# Designing a minibinder for a dinitrogenase iron-molybdenum cofactor biosynthesis domain

The target is a dinitrogenase iron-molybdenum cofactor biosynthesis domain-containing protein from Candidatus Acetothermia bacterium.

Target sequence: MRIAITSLGAGLGARLDPHFGKCKQLLIIDDNDRFDAWHSPTGGDSGGQGVSLAARLTGTECDAIITGVINPQAYDVLRESGIAVYLADKGSILELVELARNGSLQPSTREQVESSFSARSAECHQATDSG

Starting binder sequence: SYYLYRYYWENKVSPVELARRAAETKNYVERIIIIAVLMDRPEMKSKEKAKEVYDVFKELGISDEKLKDILRAFYDDFLEILNRQ

A model of the two together, with the target as the first chain:
């Protein structure tokens, strides 16, 4: 199972970065625990809130992605391309990948993605009045 | 599943052609991918190119409301470039 995961660090010892659209690292992990690390995969703040990253992932033959908060439009791109989306709010990379591989994670619904994304967006606006 | 992003990127389809294609397609996911390629083009950093793209949408009869629906998550980014001093 080839799995993408948004990460706080560039290696398998890192923890999940739940923010798909703002992540600085994305790991693509194959069945042999070899991985590729994409540094700053969104290219900064102009990535269409993660939609550009989702579009790039469609070319990587990933079976799944693990992340926490993702734009519903990015989710649609991934799902239409056959990439399952798993939502988690925290955890180690290796633990989450194992849970996805052994079927302990359930694929998210679009409703869950919308709810997570809307709650995070509202929280951000209220926390930063001047920013 | 087809690698649409790579297809449009590798064939160097121009921003103007990408805008026309995005306006033509009825496939929601295809349209999102085309707009992602458009907004990733280096020339789309310029106000002049953004105005050319905007003018193409207006030539095609796309209202500002429809344009927001076409551009979706990229709408604010596009307007920022278009309104640059």
């Amino acid at each position: 199972m080839r799995i993408a995961i948004t990460s706080l660090g560039a290696g398998l010892g890192a923890r999940l970065d739940p923010h798909f659209g703002k992540c600085k690292q994305l790991l693509i992990i194959d069945d042999n625990d070899r991985f590729d690390a994409w540094h700053s995969p969104t290219g900064g703040d102009s990535g269409g809130q993660g939609v550009s990253l989702a579009a790039r992932l469609t070319g990587t033959e990933c079976d799944a992605i693990i992340t926490g908060v993702i734009n519903p439009q990015a989710y649609d791109v991934l799902r239409e391309s056959g990439i399952a989306v798993y939502l988690a709010d925290k955890g180690s990379i290796l633990e989450l990948v194992e849970l996805a591989r052994n079927g302990s994670l359930q694929p998210s619904t679009r409703e869950q993605v919308e709810s997570s994304f809307s709650a995070r967006s509202a929280e951000c606006h209220q926390a930063t009045d001047s920013g | 599943s087809y690698y649409l992003y790579r297809y449009y990127w590798e064939n160097k389809v121009s921003p103007v052609e990408l805008a026309r294609r995005a306006a033509e397609t009825k496939n929601y996911v295809e349209r999102i991918i085309i707009i992602a390629v458009l907004m990733d083009r280096p020339e789309m950093k310029s106000k002049e190119k953004a105005k050319e793209v905007y003018d193409v949408f207006k030539e095609l009869g796309i209202s500002d409301e429809k344009l927001k629906d076409i551009l979706r998550a990229f709408y604010d980014d596009f307007l920022e470039i278009l309104n640059r001093q």

Every structure and binding outcome described here is computed, and none comes from a measurement.

## Binder loops and helix 1

What does K45L do in a binder loop where Lys45 has no steady contact with the target? The variant is a poorer predicted binder than its parent, the starting design, and cannot be placed on the target with confidence. Contacts do not explain this, though leucine may be ill suited to a loop that favors a polar side chain.

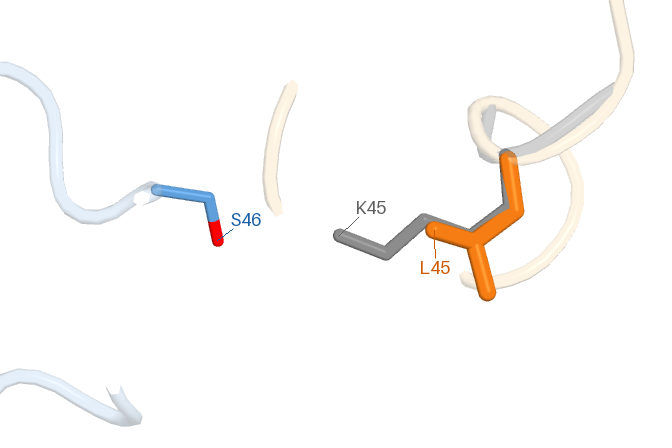
K45L is laid onto the parent's pose near target Ser46, with the old side chain gray, the new one orange and the target's residues blue. Only one of the repeated predictions is pictured each time, with dashes for its possible hydrogen bonds; a bond that most other predictions lack is treated as absent in the text.

Tyr5, in binder helix 1, rests against target Ala55, so what follows from Y5F? Predicted affinity is lower, and the pose becomes uncertain. Phenylalanine keeps the ring and drops only the hydroxyl, which suggests that the complete tyrosine side chain matters here.

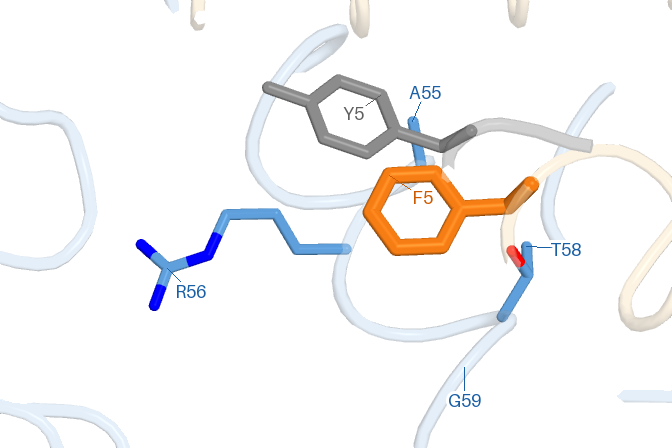
Y5F is shown with target Ala55, Arg56, Thr58 and Gly59.

How does R72G fare, given that the binder's loop residue Arg72 packs against target Gln73? It outperforms the starting design in silico and becomes the parent. Gly72 only grazes Gln73, so added contact at this position is not the cause. Glycine may let the loop settle more comfortably, or spare it the cost of ordering a long, charged side chain.

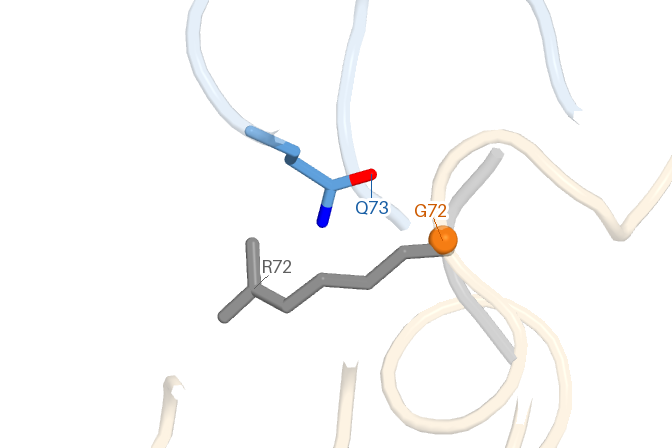
R72G is shown beside target Gln73.

## Helix 3 and the loop at binder position 73

What is the effect of Y28F, where Tyr28 of binder helix 3 lies against target Asp76? Computed binding goes down. Phe28 hardly reaches the aspartate. Tyrosine can donate a hydrogen bond to that carboxylate, as it does in the starting design, so this polar spot probably favors a ring with a hydroxyl.

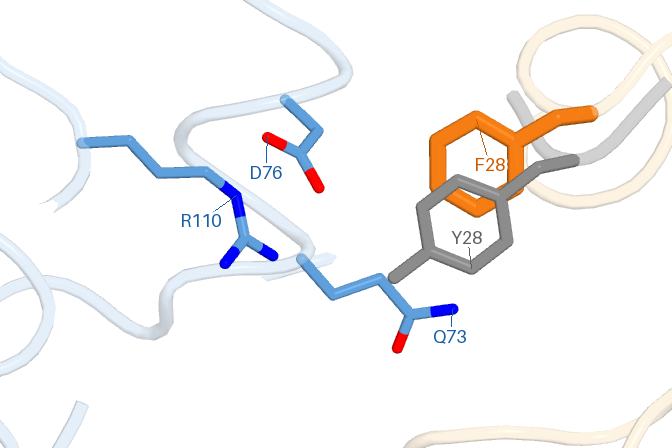
Y28F is shown with target Gln73, Asp76 and Arg110.

Binder Ile33 packs against target Val77; what happens when I33V shortens it? The substitution is predicted to be deleterious. Val33 contacts target Ala55 instead, suggesting that isoleucine's extra carbon helps maintain the hydrophobic fit against Val77.

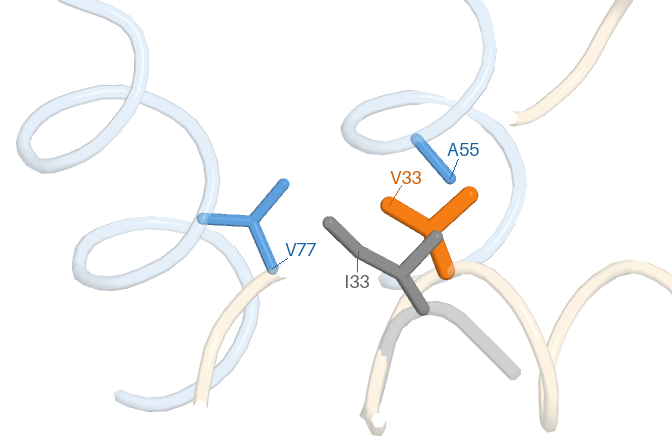
I33V is shown with target Ala55 and Val77.

What about A73K, at a binder alanine that sits against target Gly48 and hydrogen bonds through its backbone to target Gln73? Predicted affinity is far lower, and no reliable pose emerges. The loop approaches the target closely here, and a long, charged side chain probably cannot take the place of alanine's snug methyl group.

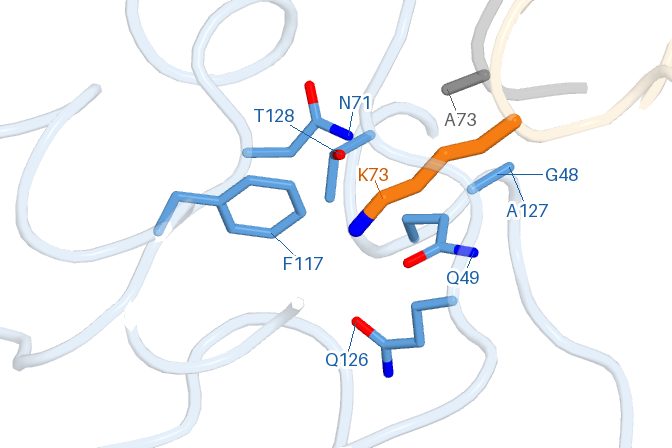
A73K is overlaid on the parent's pose, with target residues including Gly48, Gln49 and Asn71.

How does the design respond to A36G, when Ala36 in binder helix 3 only brushes target Ser52 and Ala55? The variant underperforms in silico. Gly36 lightly touches target Val51, and the pose shifts: binder Ser1 gains contact with target Thr58, and binder Tyr2 with target Ala55 and Arg56, while binder Phe74 loses target Gly47 and Gly48. Alanine favors helices much more than glycine does, so it may steady helix 3 and the binder's seating.

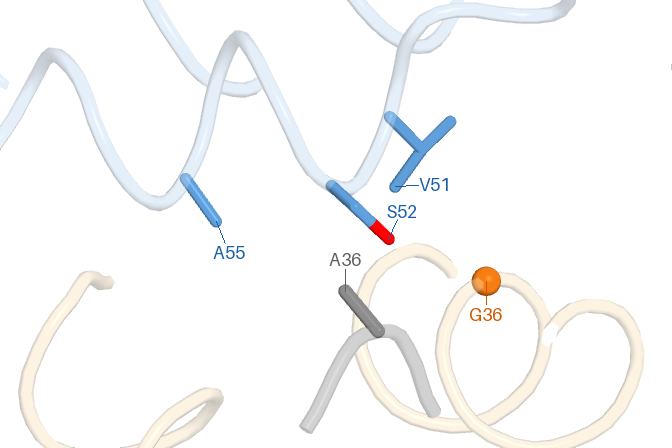
A36G is shown with target Val51, Ser52 and Ala55.

What comes of V29N, which replaces a binder valine nestled against target Val77 and Glu80? Computed binding drops sharply, leaving no trustworthy pose. Valine can cover both Val77 and the hydrocarbon part of Glu80, whereas asparagine probably brings a polar amide into that contact without suitable partners.

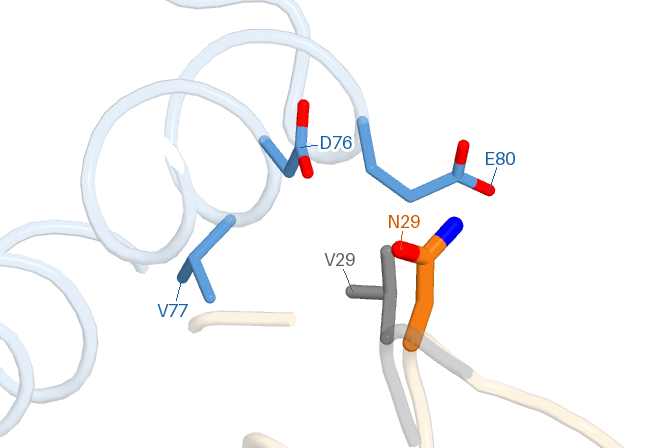
V29N is laid onto the parent's pose beside target Asp76, Val77 and Glu80.

One helical turn along, binder Ile32 contacts target Gln73 and Val77, so how does I32Q perform? It is a much poorer predicted binder, and its position on the target is unresolved. Although glutamine could in principle hydrogen bond to Gln73, the site appears to need nonpolar packing.

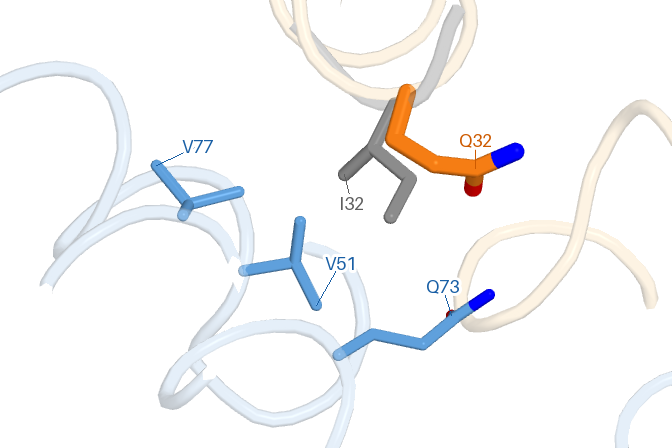
I32Q is overlaid on the parent's pose with target Val51, Gln73 and Val77.

What does A73G do to binder Ala73, with its contact to target Gly48 and its backbone hydrogen bond to target Gln73? The substitution is predicted to be strongly deleterious, and the model finds no convincing pose. Glycine retains the backbone groups but removes the methyl and loosens the loop. Taken with the lysine variant, this suggests a close match to alanine's size.

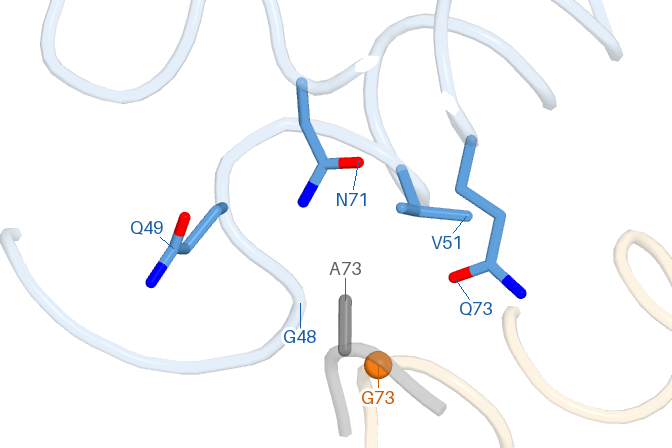
A73G is shown with target Gly48, Gln49, Val51, Asn71 and Gln73.

## The binder's N-terminus and helix 3

Binder Tyr2 hydrogen bonds through its backbone to target Thr58; what changes with Y2K? Predicted affinity is higher, and the substitution joins R72G in the parent. Lys2 keeps the same backbone bond. A likely advantage is its positive charge, which complements acidic target residues nearby, such as Glu61.

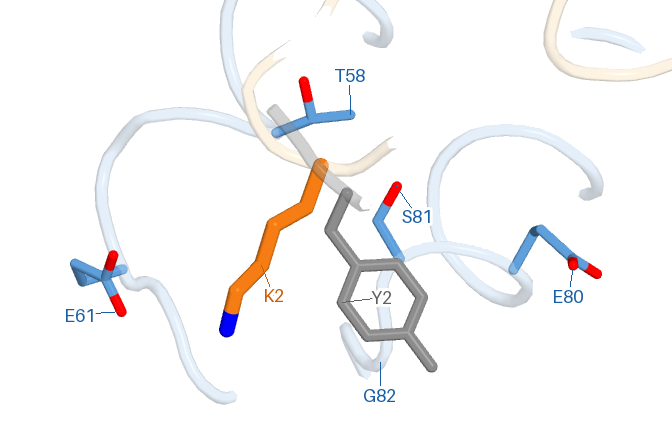
Y2K is shown with target Thr58, Glu61, Glu80, Ser81 and Gly82.

How does I32L compare, exchanging the binder isoleucine against target Gln73 and Val77 for its isomer? Computed binding goes up greatly, and this variant becomes the parent. Leu32 keeps those contacts and also reaches target Val51. Leucine branches farther from the backbone, which probably fills this hollow better, and it also suits a helix. Together with the glutamine variant, it suggests that both hydrophobicity and shape count here.

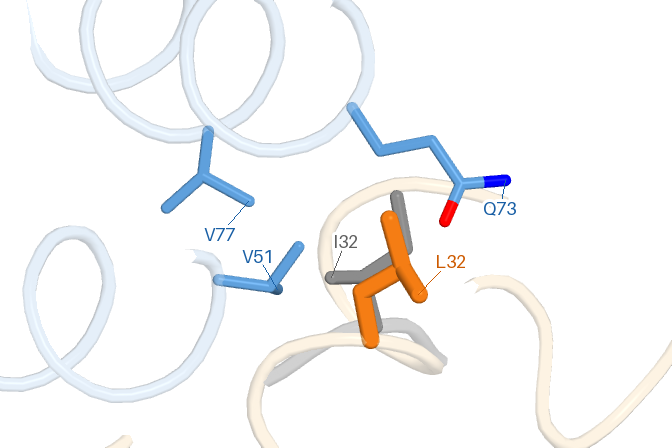
I32L is shown with target Val51, Gln73 and Val77.

## Helix 6 and the target's glycine-rich loop

What is the result of D77E, where Asp77 of binder helix 6 hydrogen bonds to target Ser46 and the backbone of target Gly48? The substitution is predicted to be neutral and is not carried forward. Glu77 makes the same bonds, so the site appears to accept a carboxylate on either length of side chain.

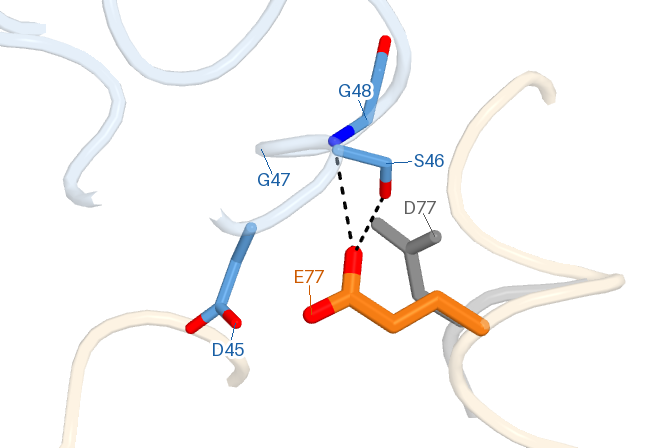
D77E is shown with target Asp45, Ser46, Gly47 and Gly48.

In the same helix, binder Phe74 covers target Gly47, Gly48, Val51 and Ser52, so what does F74S bring? The variant underperforms severely in silico and has no dependable pose. Glycines leave backbone exposed for a flat ring to lie on, and a small, polar serine probably cannot cover that surface or the neighboring valine.

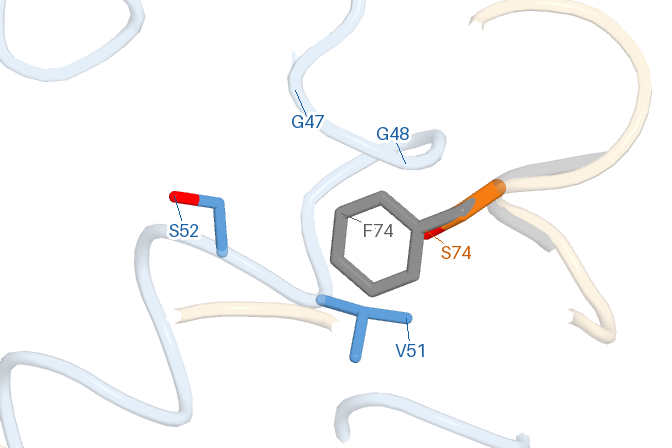
F74S is laid onto the parent's pose with target Gly47, Gly48, Val51 and Ser52.

## Binder position 45 and the patch around target Ala55

What does K45R do at the binder loop lysine that lacks a lasting target contact? Computed binding is essentially unchanged, and the parent keeps lysine. Arg45 forms no steady contact either. Since arginine is tolerated and leucine is not, charge or polarity may matter here, though no direct contact shows why.

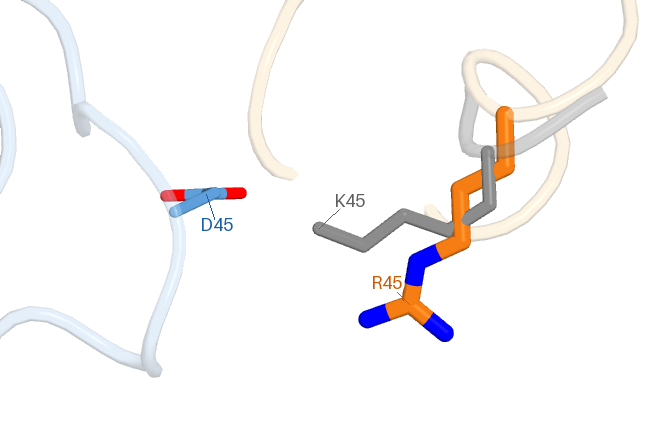
K45R is shown near target Asp45.

Binder Tyr5 now packs against target Ala55 and Arg56; how does Y5H fare? Predicted affinity is much lower. His5 still touches both residues, but binder Leu32 loses its contact with target Val51. The smaller ring may seat the binder differently, and with phenylalanine also falling short, tyrosine's size and hydroxyl both seem useful.

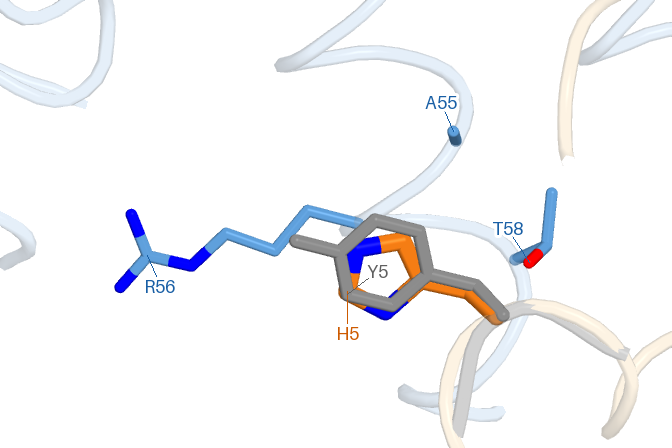
Y5H is shown with target Ala55, Arg56 and Thr58.

What happens with A36P, at the binder alanine that lightly contacts target Ser52 and Ala55? It is a far poorer predicted binder, with no well-defined pose. Proline lacks a backbone amide hydrogen and probably distorts helix 3. As with glycine, the result points to a need for a regular helix here.

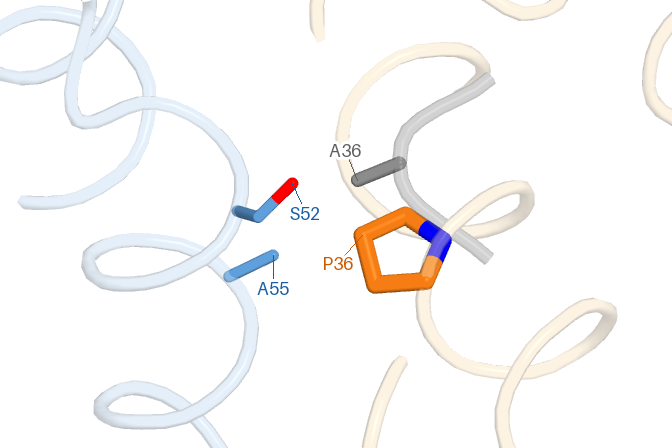
A36P is shown with target Ser52 and Ala55.

## What the target wants from a binder

The best design carries Y2K, I32L and R72G. It is a far better predicted binder than the starting design, and its interface is modelled with confidence.

Final binder sequence: SKYLYRYYWENKVSPVELARRAAETKNYVERLIIIAVLMDRPEMKSKEKAKEVYDVFKELGISDEKLKDILGAFYDDFLEILNRQ

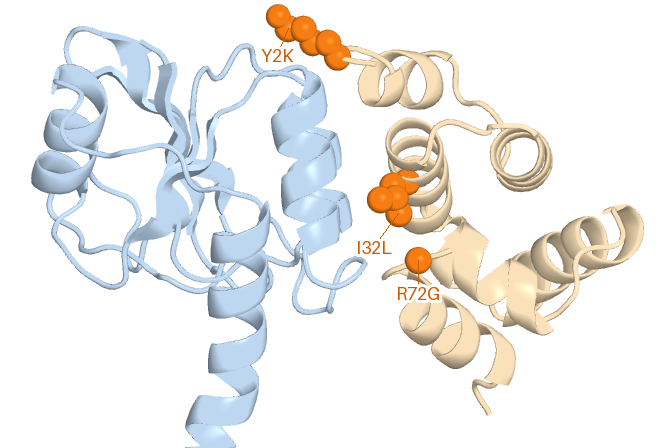
The final complex is shown with the target pale blue, the binder pale orange and the side chains that differ from the start as orange spheres.

The predictions favor a hydrophobic center on binder helix 3, with Val29, Leu32 and Ile33 gathered around target Val77 and the leucine extending to target Val51. Against the target's glycine-rich loop, they favor the broad ring of binder Phe74, the small methyl of binder Ala73, and either aspartate or glutamate at binder position 77.

Around that center, the models prefer tyrosine at binder position 5, against target Ala55 and Arg56, and at position 28, which hydrogen bonds to target Gln73 and Asp76 in the final design. Lysine suits binder position 2, where it forms a salt bridge with target Glu61 in that model, and glycine is preferred to arginine at binder position 72. Binder Tyr3 and Asp40 hydrogen bond to target Glu61 and Ser52, respectively, but no variant tests their importance.

The binder changes that the predictions disfavor are polar residues at positions 29, 32 and 74, shortening Ile33, replacing either Tyr5 or Tyr28 with phenylalanine, and histidine at position 5. They also argue against lysine or glycine at position 73, glycine or proline at position 36, and leucine in place of the positive residue at position 45.